The target is the nuclear hormone receptor family member nhr-6 from a nematode of the order Rhabditida, identified by orthology to a C. elegans protein. The sequence used here may be a single domain of it.

Target sequence: MFNDRITSGPSGLQSTTASSDPFGEDKLCAVCSDRAVCQHYGARTCEGCKGFFKRTVQKKAQYVCTGNKNCTIDKRFRSRCQYCRFQKCIAVGMVKEGKL

The site is made mostly of loops, and the binder is an antibody Fv.

Starting heavy and light chains: VH: QVQLLESGGGLVQPGRSLRLSCAASGFTLNDYSMHWVRQPPGKGLEWVSGSSKGGKNSVYADSVKGRFTISRDSAKNSLHLQMNSLRVEDTALYYCAKRSKRIDSSGAVVYPLSIWGQGTMVTVSS VL: AIRMTQSPSSLSASVGDRVTITCRASQSVYDSLNWYQQKPGKAPNLLIYAADNLESGVPSRFSGSGSGTDFTLTISSLQPEDFATYYCQQDLKVPWTFGGGTKVEIK

With each chain numbered sequentially, the site covers target D21 to A30, V37 to Q39 and G42 to R44, plus V92 in a helix. None of these antibodies has been made or assayed, so all structures and outcomes are computed predictions. Each round applies one or more replacements to the baseline, the best design so far. The first baseline is the starting antibody, which has no reliable placement on the target.

In round 1, what does heavy-chain S52→I in CDR-H2 do?

Prediction: It scores below the baseline. A small hydroxyl side chain gives way to a branched hydrocarbon, but neither version settles into a dependable pose, so no contact explains the loss.

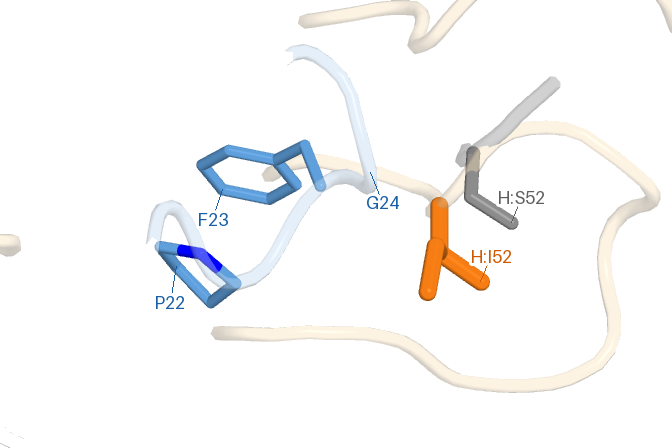
Heavy-chain S52→I, with the old side chain in gray, the new one in orange and target P22, F23 and G24 in blue. These views use one predicted model apiece and draw its polar contacts as dashes; some don't hold up in repeat predictions, and the text doesn't count them.

Round 2 pairs heavy-chain R99→N in CDR-H3 with light-chain D91→E in CDR-L3. How does the pair fare?

Prediction: Predicted affinity falls. One replacement removes a positive charge and the other lengthens an acidic side chain. With the pose still uncertain, neither can be singled out.

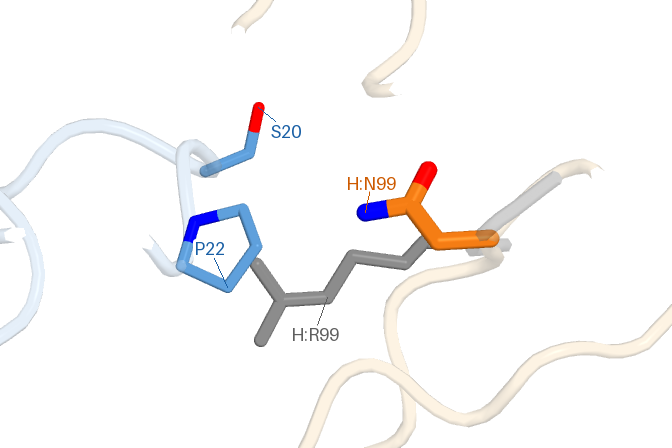
Heavy-chain R99→N near target S20 and P22, with the old binder laid onto the new pose.

What follows in round 3 from heavy-chain G50→I in CDR-H2?

Prediction: The modelled interaction gets weaker. Isoleucine adds bulk and restricts a backbone that glycine leaves flexible, though there are no trustworthy contacts to show whether either matters.

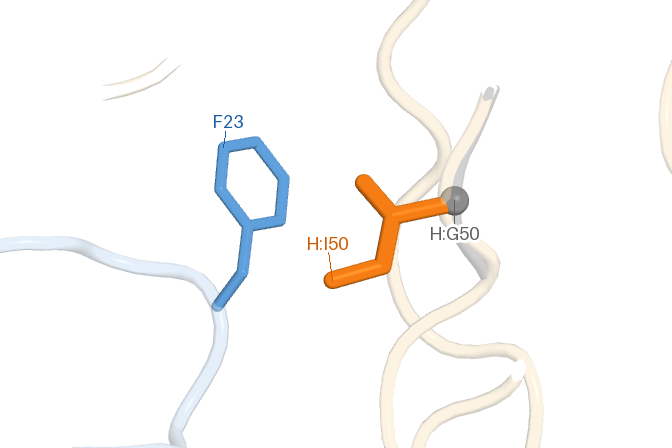
Heavy-chain G50→I near target F23, with the old binder laid onto the new pose.

Round 4 puts an aromatic ring at the same position, heavy-chain G50→Y. What is the result?

Prediction: This variant also scores below the baseline, and its placement stays unresolved. Two losses with larger residues suggest that room here is limited.

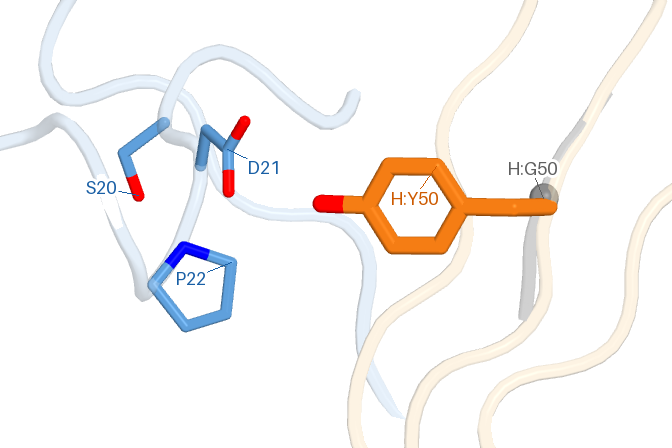
Heavy-chain G50→Y near target S20, D21 and P22, with the old binder laid onto the new pose.

How does heavy-chain H35→Y in CDR-H1 perform in round 5?

Prediction: Expected affinity falls. Tyrosine offers a larger ring than histidine and different hydrogen bonding, but without a settled complex the cause remains open.

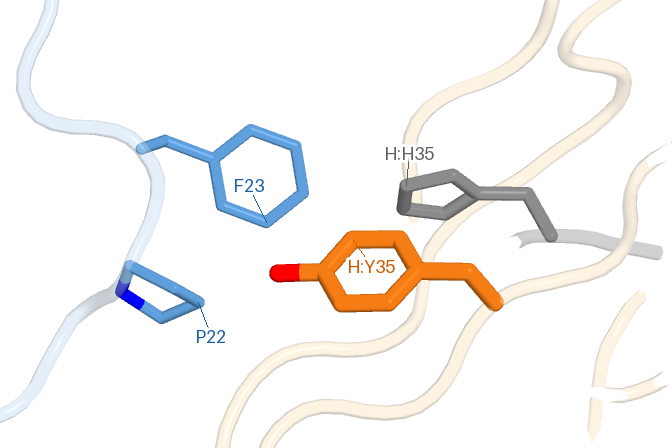
Heavy-chain H35→Y beside target P22 and F23.

Round 6 combines heavy-chain S33→A in CDR-H1 with light-chain D91→E. Where does it score?

Prediction: Below the baseline, which is still the starting antibody. The heavy chain loses a hydroxyl and the light-chain acid grows longer, with no clear binding geometry to explain the result.

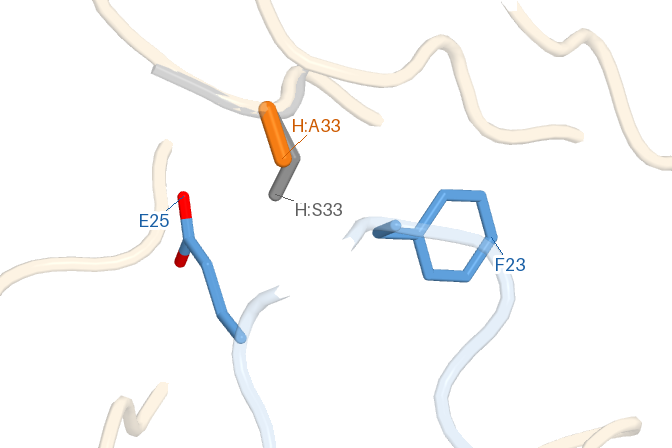
Heavy-chain S33→A near target F23 and E25, with the old binder laid onto the new pose.

In round 7, what comes of heavy-chain Y111→W in CDR-H3 together with light-chain S32→N in CDR-L1?

Prediction: Predicted affinity rises sharply, and both replacements enter the baseline. A well-defined complex appears where there was none. Heavy-chain W111 rests against target E25 and hydrogen-bonds to the backbone of D26. Light-chain N32 hydrogen-bonds to target K27, R44 and the backbone of V37. The indole supplies a broad face and a donor, while the amide can both donate and accept, so together they plausibly secure two stretches of loop. This round alone cannot divide the credit.

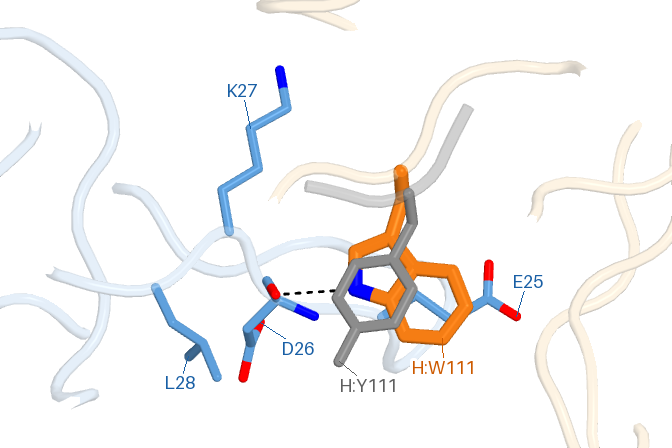
Heavy-chain Y111→W with target E25, D26, K27 and L28.

Round 8 makes two heavy-chain replacements, K53→Y in CDR-H2 and R99→H. What happens?

Prediction: The modelled interaction gets much weaker. In the baseline, heavy-chain K53 lies against target G24 and shares a backbone hydrogen bond with F23, while heavy-chain R99 forms salt bridges with target D21 and E25. The variant has no reliable pose. Histidine, shorter and mostly neutral, probably cannot maintain those bridges, although the tyrosine may contribute to the loss.

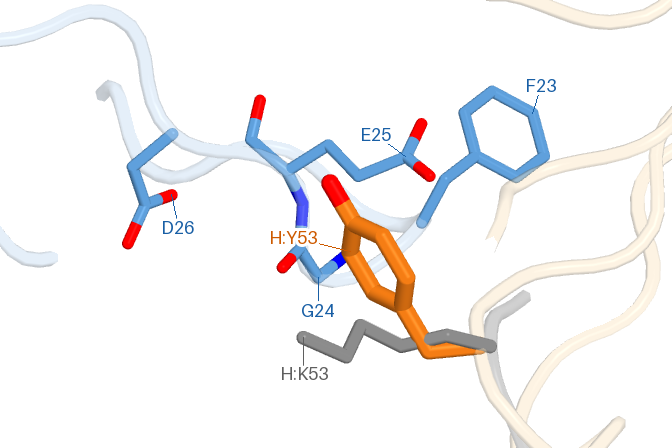
Heavy-chain K53→Y laid onto the earlier pose, with target F23 through D26.

What is the effect in round 9 of heavy-chain R99→F plus light-chain D31→R in CDR-L1?

Prediction: The pair scores far below the baseline, and the placement becomes uncertain. Phenylalanine has no charge to offer target D21 and E25. Light-chain D31 forms a salt bridge with target R44 in the baseline, so arginine there may turn attraction into repulsion. Either change could be responsible.

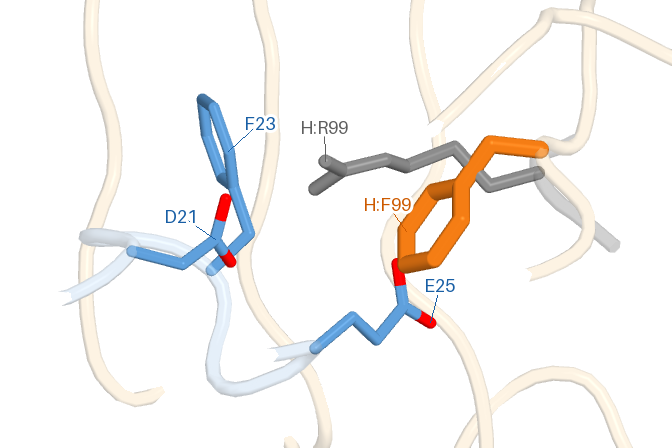
Heavy-chain R99→F laid onto the earlier pose, with target D21, F23 and E25.

Round 10 tries heavy-chain S33→T and K53→I. How does predicted affinity respond?

Prediction: It falls steeply. Heavy-chain S33 normally touches target F23 and hydrogen-bonds to E25 through both backbone and side chain, close to where heavy-chain K53 meets target G24. Both new residues branch near the backbone and may crowd this loop, but the variant lacks a dependable pose to confirm that.

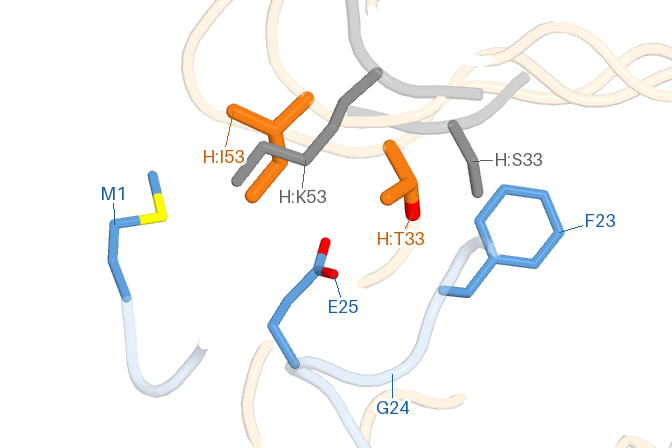
Heavy-chain S33→T and K53→I with target M1, F23, G24 and E25.

How do heavy-chain R99→H and V109→T, both in CDR-H3, fare in round 11?

Prediction: They score well below the baseline, a large loss that leaves no settled complex. Heavy-chain V109 ordinarily leans on target L28, and their backbones share a hydrogen bond. Threonine keeps the shape but brings a polar group to that nonpolar contact. Heavy-chain R99→H also features in round 8, which casts suspicion on the missing salt bridges without isolating them.

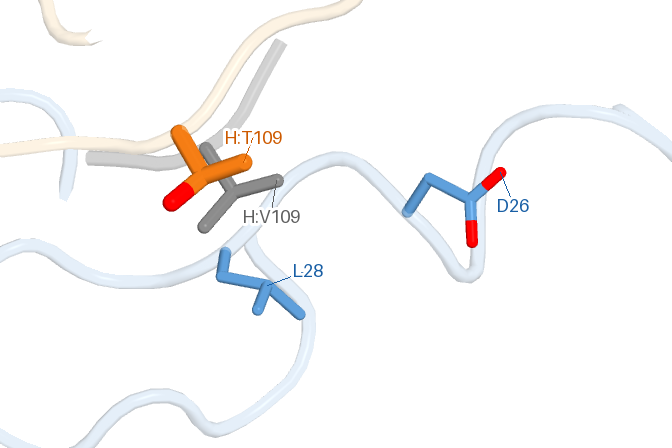
Heavy-chain V109→T beside target D26 and L28.

Round 12 changes one residue, heavy-chain S52→W. What does the model expect?

Prediction: The modelled interaction becomes far weaker. Serine contacts only target F23, whereas tryptophan presses against P22, F23 and G24 and hydrogen-bonds to the backbones of P22 and F23. The added contacts do not explain the drop. One possibility, consistent with the isoleucine in round 1, is that bulk here disturbs the fit of the surrounding interface.

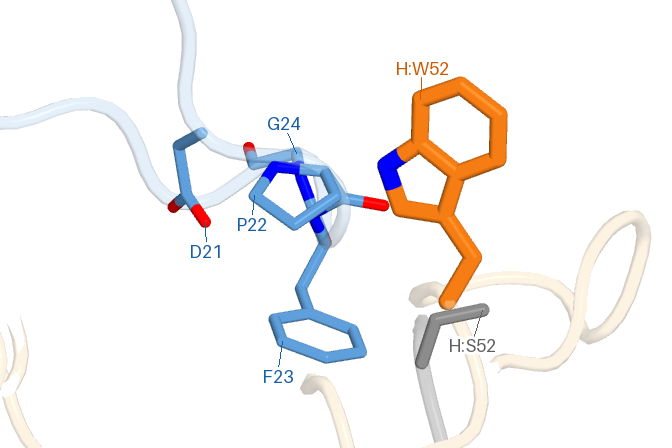
Heavy-chain S52→W with target D21 through G24.

In round 13, what do heavy-chain S33→R and G50→W do together?

Prediction: Expected affinity falls a long way, and the antibody loses its defined position. In the baseline, heavy-chain S33 holds target F23 and E25, and heavy-chain G50 only grazes target F23. Arginine might seem a natural partner for the glutamate, but two large side chains probably overfill the space around the phenylalanine.

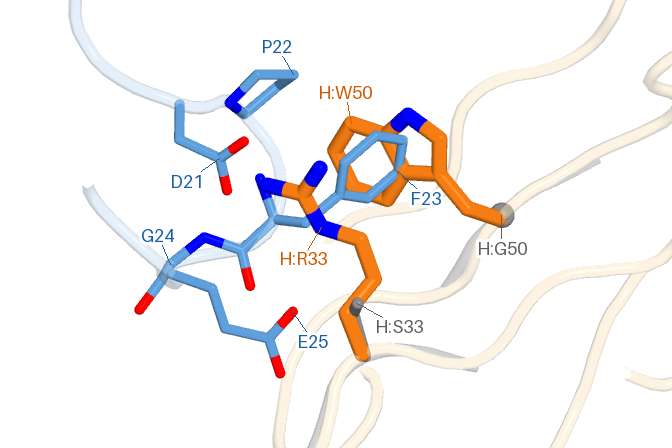
Heavy-chain S33→R and G50→W laid onto the earlier pose, with target D21 through E25.

Round 14 makes the reversion heavy-chain W111→Y while keeping light-chain N32. How does it compare?

Prediction: It scores below the baseline. Tyrosine lies against target E25 and D26 but lacks tryptophan's hydrogen bond to the D26 backbone, a likely reason for the difference. The pose survives, however. Since this variant differs from the start only by light-chain S32→N, that replacement appears sufficient to settle the complex, with tryptophan adding a benefit of its own.

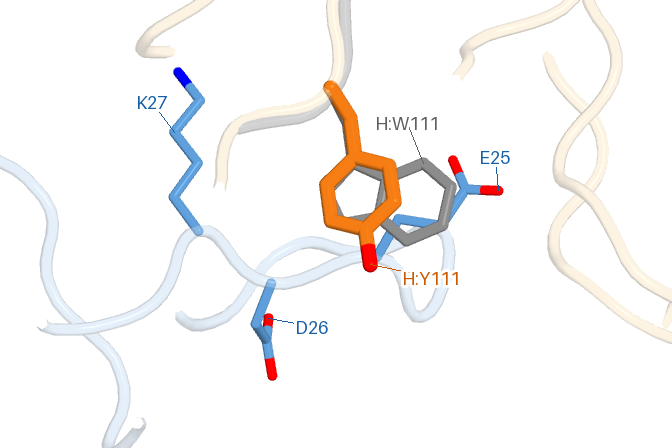
Heavy-chain W111→Y with target E25, D26 and K27.

What results in round 15 from heavy-chain A108→F in CDR-H3 and light-chain Y30→R in CDR-L1?

Prediction: There is a large fall in predicted affinity, and no clear pose remains. The baseline tucks heavy-chain A108 against target A30 and R44 and lays light-chain Y30 on target C38. Phenylalanine may be too big for the first spot, and arginine trades an aromatic face for a positive charge near a basic patch. Their effects cannot be separated.

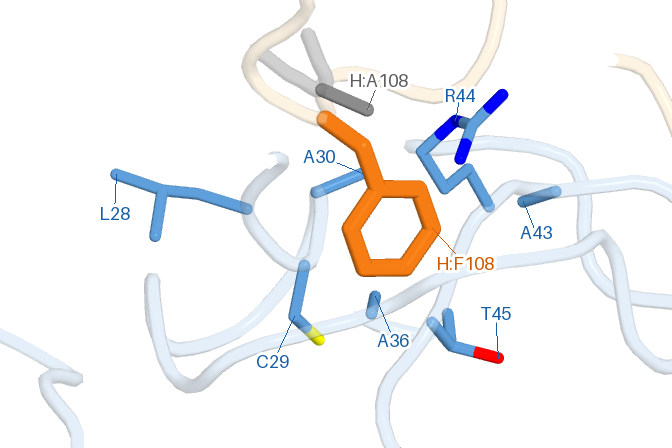
Heavy-chain A108→F laid onto the earlier pose, with target residues including L28, A30 and R44.

Round 16 introduces light-chain A50→D in CDR-L2. What changes?

Prediction: The modelled interaction gets stronger, and the replacement joins the baseline. Alanine hardly reaches target R44, whereas aspartate forms a salt bridge with it. Light-chain D31 gives up its own bridge to that arginine and instead contacts target Q39, hydrogen-bonding to its backbone. Light-chain Y30 also gains contact with target V37. The benefit seems to come from keeping the arginine paired while CDR-L1 engages more of the adjacent loop.

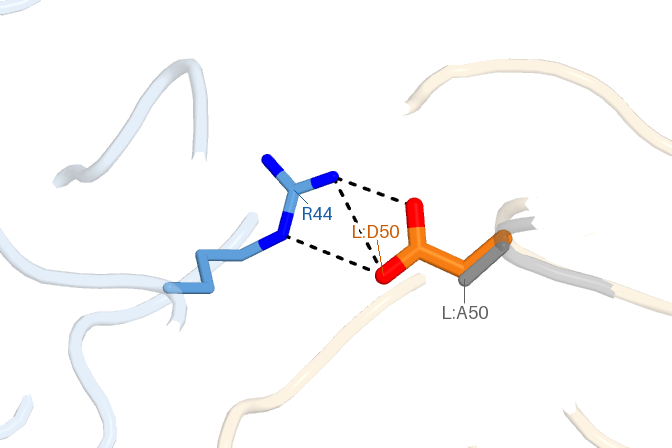
Light-chain A50→D beside target R44.

In round 17, how does heavy-chain S52→A fare alongside heavy-chain R102→T in CDR-H3?

Prediction: The pair scores above the baseline, and both are kept. Alanine sits against target F23 just as serine does, and neither residue at heavy-chain position 102 touches the target consistently. Elsewhere, heavy-chain K53 gains contact with target E25, while light-chain N32 loses its packing against target K27 but retains the hydrogen bond. A small nonpolar group may suit the phenyl ring, but the contacts do not establish which replacement helps.

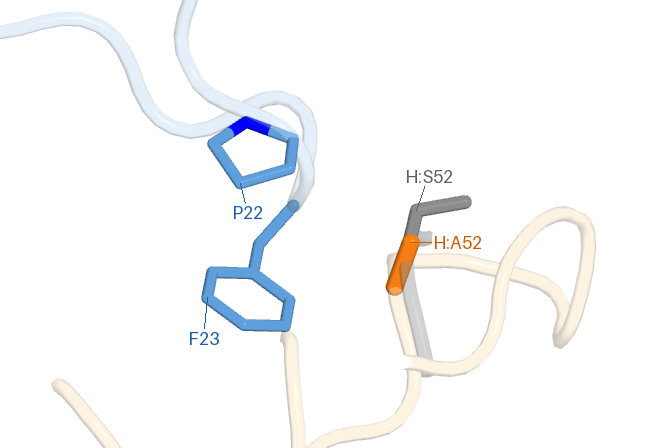
Heavy-chain S52→A beside target P22 and F23.

The best design overall is that of round 17, with a predicted affinity far above the start and a confidently modelled interface. It carries heavy-chain S52→A, R102→T and Y111→W, and light-chain S32→N and A50→D.

Final heavy and light chains: VH: QVQLLESGGGLVQPGRSLRLSCAASGFTLNDYSMHWVRQPPGKGLEWVSGSAKGGKNSVYADSVKGRFTISRDSAKNSLHLQMNSLRVEDTALYYCAKRSKTIDSSGAVVWPLSIWGQGTMVTVSS VL: AIRMTQSPSSLSASVGDRVTITCRASQSVYDNLNWYQQKPGKAPNLLIYDADNLESGVPSRFSGSGSGTDFTLTISSLQPEDFATYYCQQDLKVPWTFGGGTKVEIK

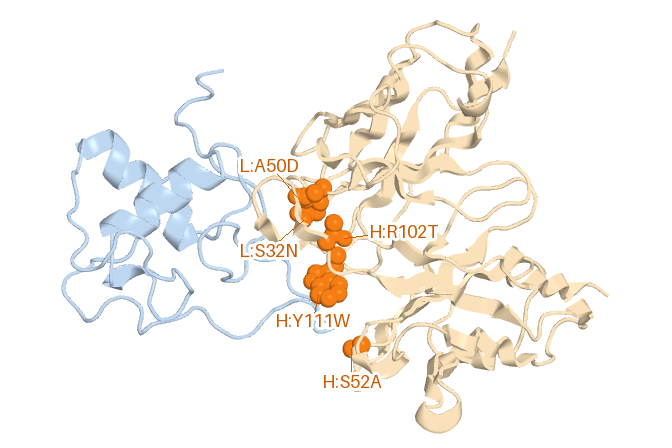
The whole final complex, with the target in pale blue, the binder in pale orange and side chains that differ from the start as orange spheres.

For this target, the predictions favor a close-fitting cradle around its F23, built from heavy-chain S33, H35, A52 and V59 and light-chain V94 and W96, with small residues at heavy-chain positions 33, 50 and 52. Heavy-chain K53 and N57 hold the same loop through its backbone. They also favor matched charges: heavy-chain R99 for target D21 and E25, light-chain D91 for target K27, and light-chain D50 for target R44.

Around those anchors, the preferred design has an amide at light-chain position 32 linking target K27, V37 and R44, and tryptophan at heavy-chain position 111 reaching the target D26 backbone. Compact nonpolar heavy-chain residues A108, V109 and V110 cover target K27, L28, A30 and R44, heavy-chain S106 hydrogen-bonds to the backbone of target V92, and light-chain Y30 lies over target V37 and C38.

The predictions argue against adding bulk around target F23, even when it creates contacts. They also discourage removing heavy-chain R99, enlarging heavy-chain A108 or placing arginine at light-chain position 30 or 31, though those cautions rest on paired replacements.